Nanobody design against a Hymenobacter DUF4375 protein

The target is a DUF4375 domain-containing protein from an unclassified Hymenobacter, possibly just one domain of it.

Target sequence: MLDLQSLTDDELLNYVVDYAFQQEERLTELSVPVQTVYFISNFEAEFYNGGIQQFLTNSSGQFAKETAASFASIGASGLAALLQEAAALGPESTDEEALAKLNHELHAIYPTSAEGNVGDQLSSYLRNQPAESLPGISSPAAG

Starting nanobody (VHH): DVQLQASGGGSVQAGGSLRLSCVASQNISNFYFLGWYRQVPGSQRERVALIFREEITYAGSVEGRFTISRDNAKNSIYLQMNNLKPEDSAVYYCRAVLFGDYWGQGTQVTVSS

Folding the sequences together gives this model.
């Protein structure tokens, strides 16, 4: 068991990201906070490798709506709105102009928008979650 | 807020070898996008080698001669460059992605005939 208060924000986030990817085959069994980290991290990996089109056409695209909800949950409402646009286009879209425009808009504000930096928003979000929802982490708070 | 420090560049004769290193300011075990790029003045930066999740890819011009690797215990990414050619001369940059797009400052590689 890792002590939540002994972890820096970066250490906490890195730990949960690593766990989420190691448990990817069990995604639907993971807690909501871990799923949130997974969806956003998986989006980033796909997006930086091949833009929004790669995100949509790979298996990640089936979770476009959940990815949008994950950005909303951490307070990244601008990114959430763009991910909803991506979900509406869908994995089969051939609208090259819409995809290019969306890709440009995402590059302009990811990972830092007017609402803040996604990494900081995720670590803050995780610290506000119940300790039992964070795998292998305990909070001996006040105690 | 990841800082990347590239090193290991230098001058060698054609056919020689160099090993580039890139040290991250934090643990890189969860980084799923790590790469090396190079740039000749006046040209666009080109991808040389990439670790993407569990997959490794190389530019065709370096395949079989260059090897990208990582050492998570040392927070480091490496590029082993063998059988170097004059056309490999460039500034080499490491790149990492984790909630941000981070680049090293570059290290010069010069290969003379």
């Amino acid at each position: 068991m890792l002590d939540l208060q002994s972890l820096t924000d970066d250490e906490l986030l890195n730990y949960v990201v690593d766990y989420a990817f190691q448990q990817e085959e069990r995604l639907t069994e993971l807690s909501v906070p871990v799923q949130t980290v997974y969806f956003i991290s998986n989006f980033e990996a796909e997006f930086y490798n091949g833009g929004i089109q790669q995100f949509l056409t790979n298996s990640s695209g089936q979770f476009a709506k959940e990815t949008a909800a994950s950005f909303a949950s951490i307070g990244a409402s601008g990114l959430a709105a763009l991910l909803q646009e991506a979900a509406a286009l869908g994995p089969e879209s051939t609208d090259e102009e819409a995809l290019a425009k969306l890709n440009h808009e995402l590059h302009a504000i990811y990972p830092t928008s007017a609402e803040g930096n996604v990494g900081d928003q995720l670590s803050s979000y995780l610290r506000n979650q119940p300790a039992e929802s964070l795998p292998g982490i305990s909070s001996p708070a006040a105690g | 807020d990841v800082q990347l420090q590239a090193s290991g560049g230098g001058s060698v004769q054609a056919g020689g070898s160099l090993r580039l290193s890139c040290v991250a300011s934090q643990n890189i075990s969860n980084f799923y996008f790590l790469g090396w790029y190079r740039q000749v003045p006046g040209s666009q930066r080109e991808r040389v080698a990439l670790i993407f999740r569990e997959e490794i890819t190389y530019a065709g011009s370096v395949e079989g001669r260059f090897t990208i690797s990582r050492d998570n215990a040392k927070n480091s990414i490496y590029l082993q460059m063998n059988n170097l050619k004059p056309e490999d001369s460039a500034v080499y940059y490491c790149r990492a992605v984790l909630f941000g797009d981070y680049w090293g400052q570059g290290t010069q590689v010069t290969v003379s005939s």

The site is mostly helical, with nonpolar L13, V17, I40 and L122 lying near a polar stretch that includes N42, E44, E46, Y48 and N49. Numbering is sequential along each chain and follows no antibody scheme. All structures here are computed, as are the binding outcomes drawn from them; nothing is measured. Each step makes substitutions in the binder, starting from the working design, the best so far.

Step 1. F to R at position 99, in CDR3, replaces a ring lying against target L13, V17, S41, G119 and L122. The substitution is expected to lower affinity and is dropped. No reliable complex emerges, probably because a charged side chain suits this largely nonpolar patch poorly.

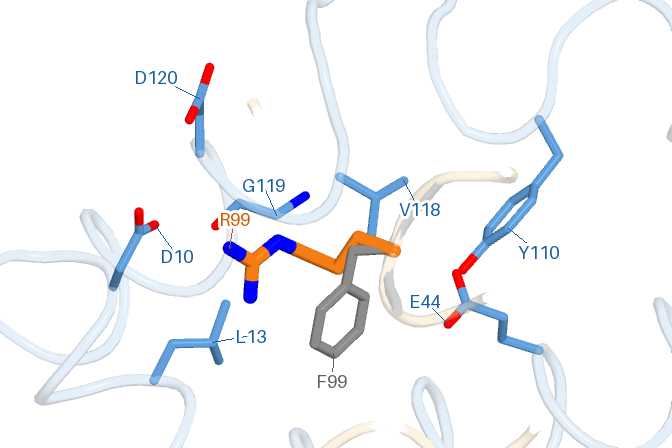
F to R at 99, overlaid on the earlier pose near L13, E44 and D120, with the old side chain gray, the new one orange and target residues blue. In every panel, a dashed line is a polar contact in that particular model; a bond that most other predictions lack is treated as absent in the text.

Step 2. Y to N at position 32 (CDR1) comes with Y to W at position 102 (CDR3). Y32 touches target F21, S41 and A45 and hydrogen-bonds to E44 and the S41 backbone; Y102 has no lasting contact. This binder is predicted to bind more strongly and becomes the working design. N32 keeps both bonds and adds one to S41, while W102 makes no stable contact. Other contacts shift too, and neither substitution can be credited alone.

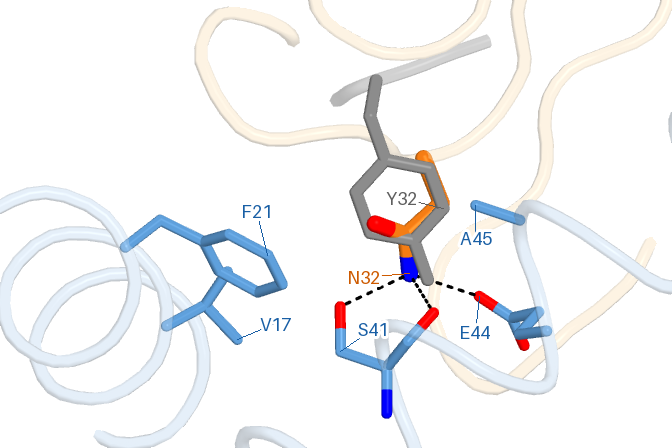
Y to N at 32, with target F21, S41, E44 and A45.

Step 3. V to I at position 97 lengthens a CDR3 side chain resting on target E44 and Y48. In the model this makes for a better binder, and it is carried forward. I97 touches the same pair, perhaps filling the space more fully. Binder F33 regains contact with target N49 and binder R53 its bond to N42, both lost in step 2, while binder N32 loses its hydrogen bonds.

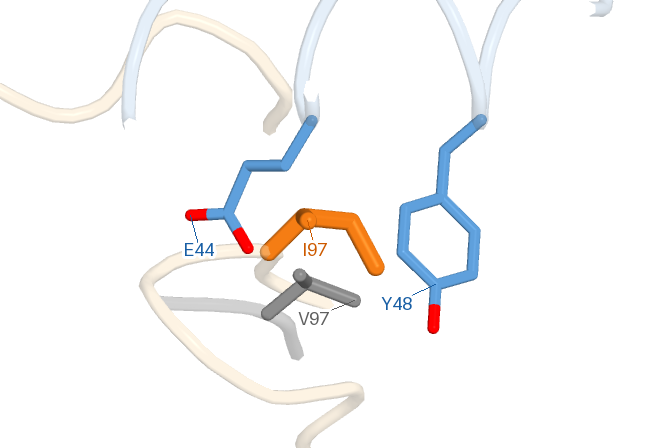
V to I at 97, with target E44 and Y48.

Step 4. N to Y at position 32 restores the original residue where asparagine now only grazes target F21 and A45. This is expected to weaken binding, so N32 stays. Tyrosine bonds to E44 and the S41 backbone again, but the backbones of binder D1 and N27 lose bonds to target D10 and N14. The local gain may cost a better fit elsewhere.

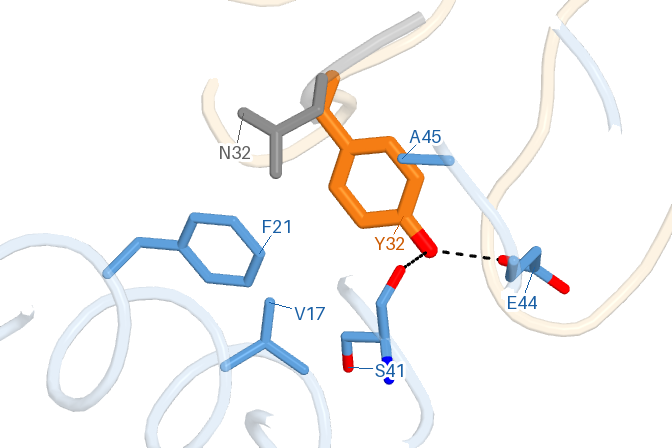
N to Y at 32, with target F21, S41, E44 and A45.

Step 5. I to G at position 97 removes the side chain that meets target E44 and Y48. According to the prediction, the binder becomes far worse at holding the target, and I97 stays. The model finds no convincing pose. Glycine probably leaves a gap and loosens CDR3.

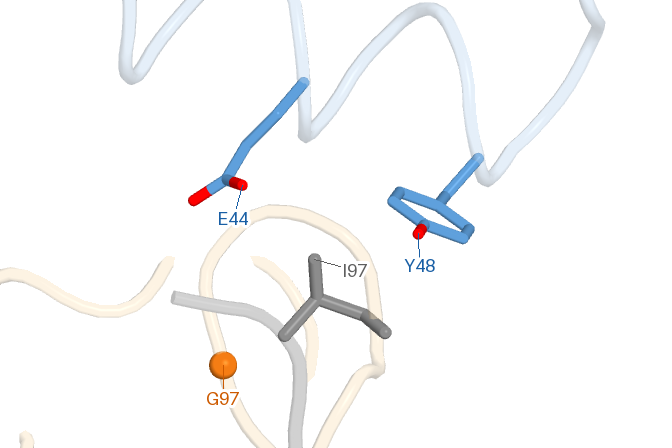
I to G at 97, overlaid on the earlier pose beside target E44 and Y48.

Step 6. F to Y at position 33 adds a hydroxyl to a CDR1 ring lying on target Y48 and N49. Against the working design, predicted binding is about the same, and F33 is kept. Tyrosine touches the same residues, suggesting that the ring does the work.

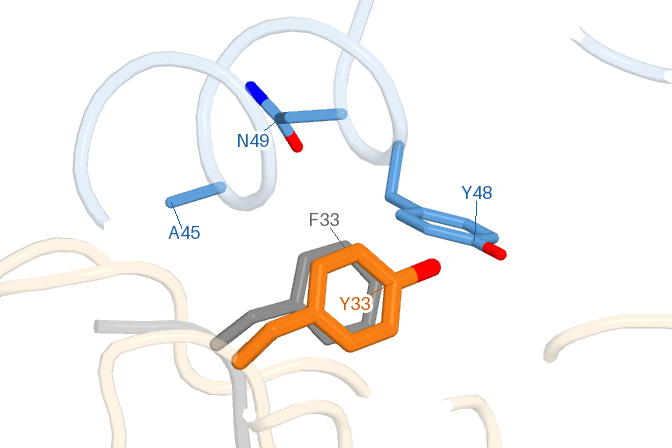
F to Y at 33, with target A45, Y48 and N49.

Step 7. F to H at position 99 alters the ring now seated against target L13, V17, I40, S41 and L122. The substitution is expected to lower affinity sharply and is discarded. No dependable pose is found. Histidine is aromatic but likely too small and polar for this patch.

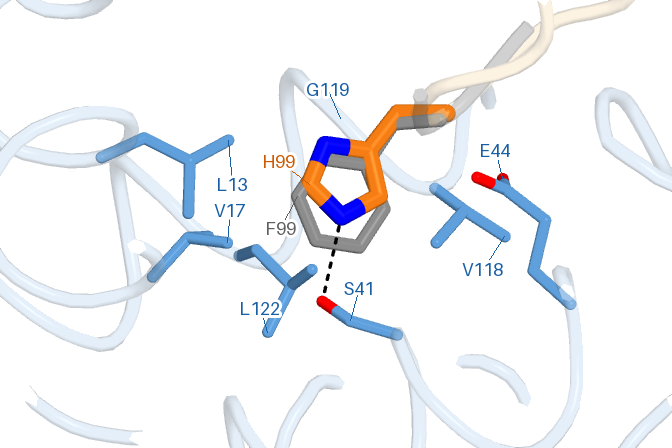
F to H at 99, with target L13, V17, S41 and L122.

Step 8. Q to K at position 26 comes with S to Y at position 29, both in CDR1. Q26 brushes target D10 and N14, and S29 brushes D18. This binder is predicted to bind more weakly, and neither substitution is kept. K26 forms a salt bridge with D10 and Y29 rests on D18, but binder D1 and N27 lose their backbone bonds and binder F33 leaves target Y48. Those losses may outweigh the gains, though the two substitutions cannot be separated.

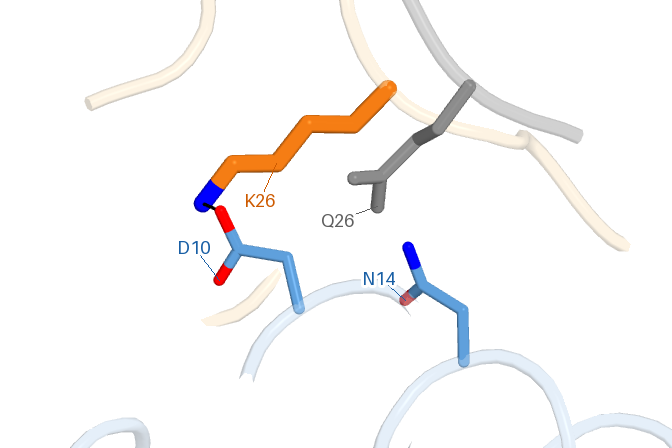
Q to K at 26, with target D10 and N14.

Step 9. N to F at position 32 puts a ring where asparagine lightly touches target F21 and A45. In the model this makes for an essentially unchanged binder, so N32 stays. F32 sits more fully against both residues, but the added contact apparently brings no net benefit.

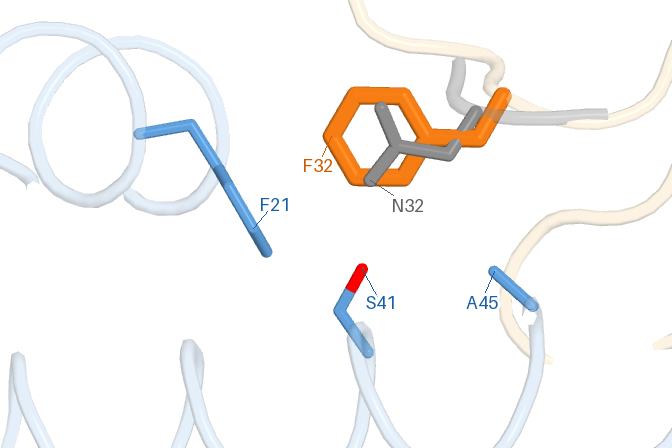
N to F at 32, with target F21, S41 and A45.

Step 10. R to N at position 53, in CDR2, replaces a residue that hydrogen-bonds to target N42 and forms a salt bridge with E46. This is expected to weaken binding greatly, and R53 stays. The complex has no reliable pose. Short, neutral asparagine presumably supplies neither the reach nor the charge.

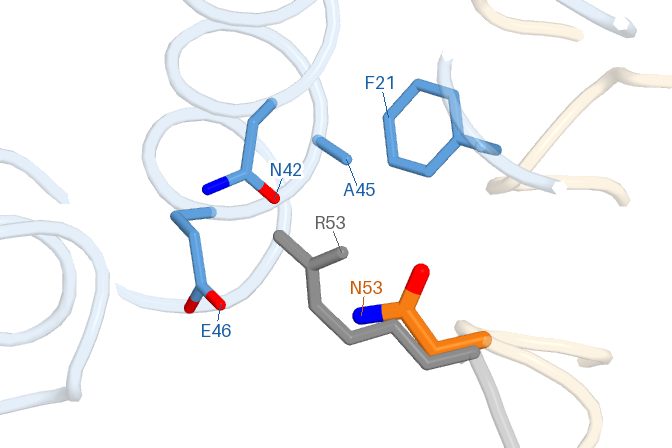
R to N at 53, with target F21, N42, A45 and E46.

Step 11. N to I at position 32 again changes the residue skimming target F21 and A45. According to the prediction, the binder holds the target far less well, and the substitution is dropped. No convincing pose results. Since phenylalanine is tolerated, hydrophobicity alone is an unlikely cause; branching next to the backbone may distort CDR1.

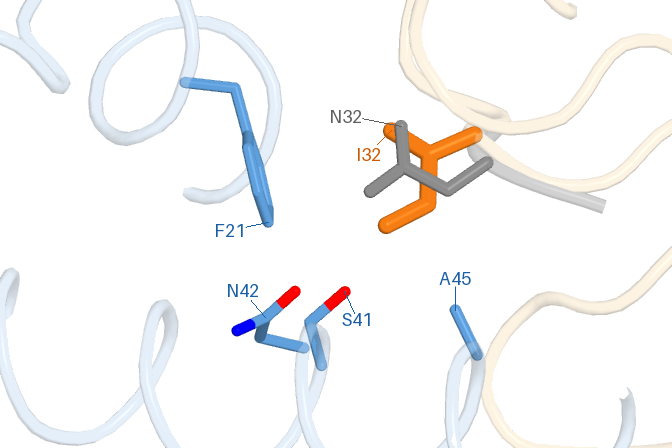
N to I at 32, with target F21, S41, N42 and A45.

Step 12. E to K at position 55 reverses the charge of a CDR2 residue with no lasting target contact. Against the working design, this is predicted to leave a much poorer binder, so E55 stays. The model settles on no trustworthy pose, a result the contacts do not explain.

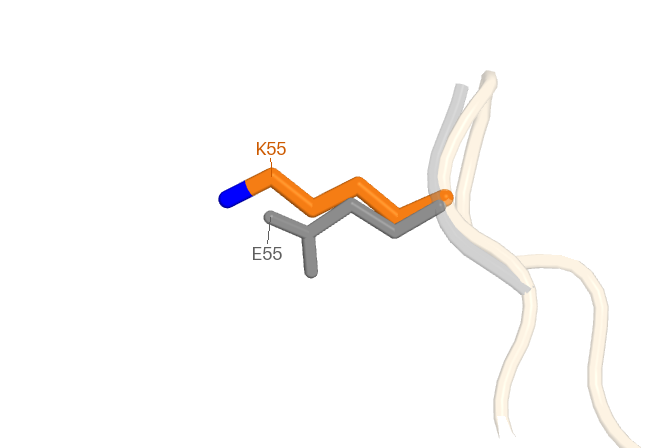
E to K at 55, overlaid on the earlier pose, with no target residue near enough to draw.

Step 13. F to Y at position 99 adds a hydroxyl to the ring among target L13, V17, I40, S41 and L122. The substitution is expected to lower affinity and is not kept. Y99 retains these contacts, touches G119 and hydrogen-bonds to S41, while binder N27 loses its backbone bond to target N14. One new bond may not repay burying a polar group here.

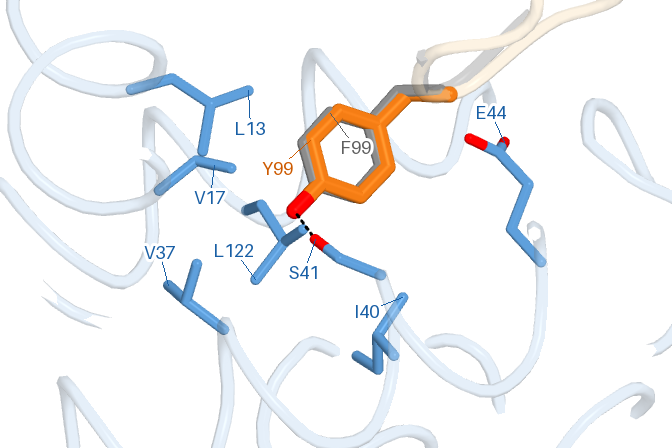
F to Y at 99, with target L13, V17, I40, S41 and L122.

Step 14. F to L at position 99 offers the same target patch a smaller nonpolar side chain. This binder is predicted to bind more weakly, so F99 stays. L99 reaches L13, S41 and L122 but misses V17 and I40. Binder L98 gains a backbone bond to target E44, and binder F33 leaves N49. Leucine seems too small to fill the patch.

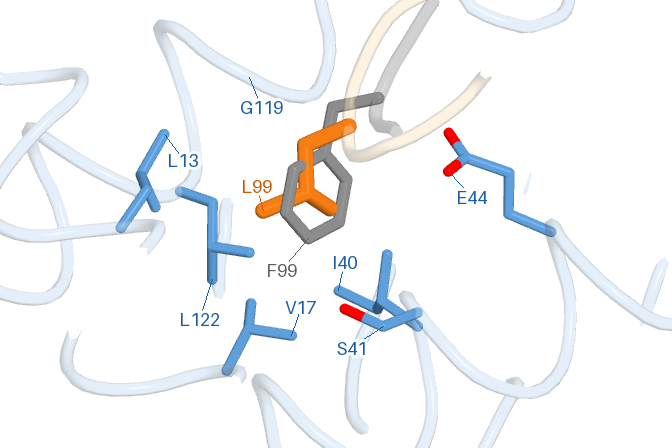
F to L at 99, with target L13, V17, I40 and L122.

Step 15. F to S at position 33 comes with R to K at position 53. F33 lies on target Y48 and N49, and R53 engages N42 and E46. In the model the pair makes for a far worse binder and is discarded. There is no dependable pose. Serine loses the ring, and lysine keeps the charge with less hydrogen-bonding capacity; either or both could be responsible.

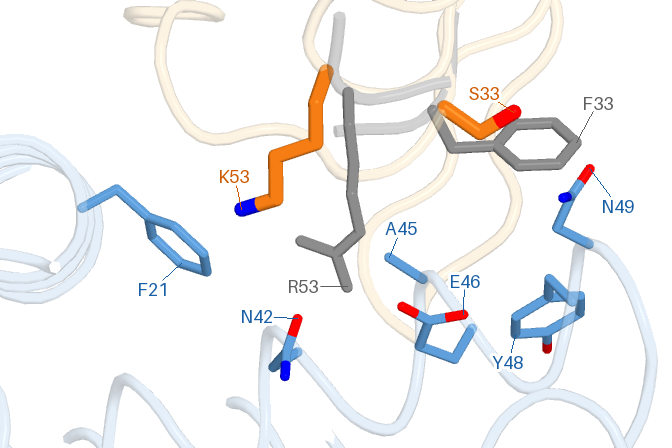
F to S at 33 and R to K at 53, overlaid on the earlier pose near target N42, E46, Y48 and N49.

Step 16. F to L at position 33 comes with F to Y at position 99, changing the rings on target Y48 and N49 and on the patch around L13. Together they are expected to weaken binding greatly, and both are dropped. No reliable complex forms in the model. Y99 alone costs less in step 13, so losing the ring at 33 probably adds to the damage.

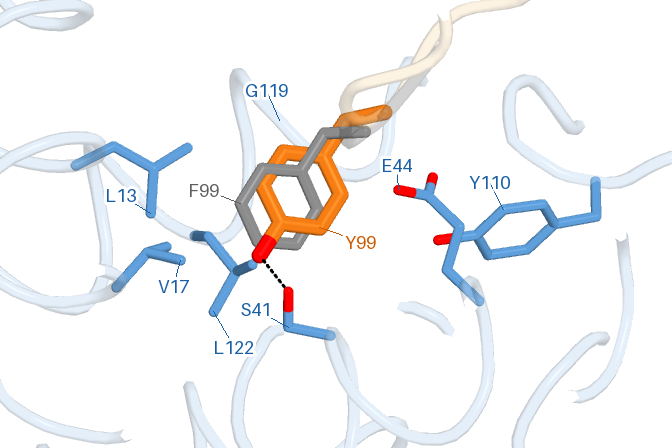
F to Y at 99, with target L13, V17, S41 and L122.

Step 17. L to W at position 98 enlarges a CDR3 residue that only brushes target V17, S41 and E44. According to the prediction, the binder becomes far better at holding the target, and this is the new working design. W98 lies against N14 and V17, and binder Q26 settles onto target D10. The broad indole likely covers helix surface that leucine leaves exposed.

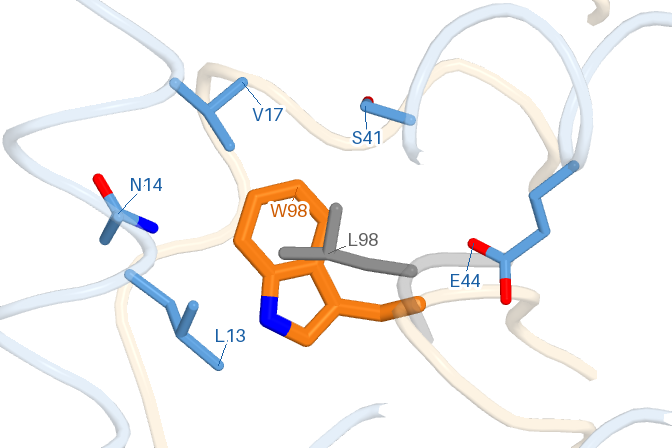
L to W at 98, with target L13, N14, V17, S41 and E44.

The best design overall is that of step 17, carrying N32, I97, W98 and W102. It is predicted to bind far better than the starting nanobody, with a confidently modelled interface.

Final sequence: DVQLQASGGGSVQAGGSLRLSCVASQNISNFNFLGWYRQVPGSQRERVALIFREEITYAGSVEGRFTISRDNAKNSIYLQMNNLKPEDSAVYYCRAIWFGDWWGQGTQVTVSS

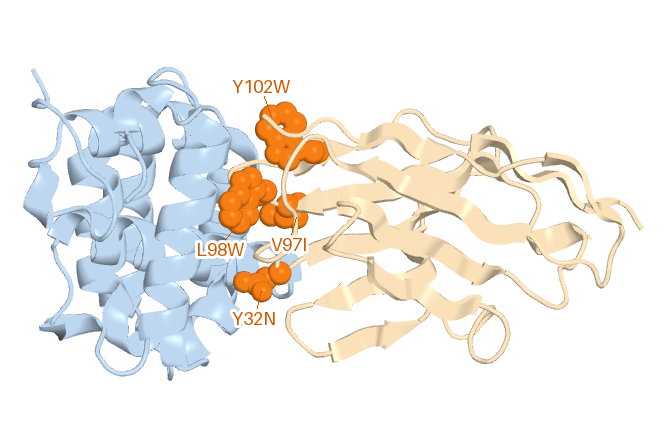
The final complex, with the target pale blue, the binder pale orange and side chains that differ from the start as orange spheres.

The predictions favor a nonpolar CDR3 core in the binder: isoleucine at 97 against target E44 and Y48, tryptophan at 98 over N14 and V17, and phenylalanine at 99 among L13, V17, I40 and L122. The backbone at binder 99 and 100 bonds to target E44. Around this core they favor an aromatic ring at 33 for target Y48 and N49, arginine at 53 for N42 and E46, and asparagine or phenylalanine at 32.

They disfavor polar, charged or smaller residues at binder 99, glycine at 97, isoleucine or tyrosine at 32, asparagine at 53 and lysine at 55. New contacts also appear not to pay when the binder's N terminus and CDR1 lose their backbone bonds to target D10 and N14.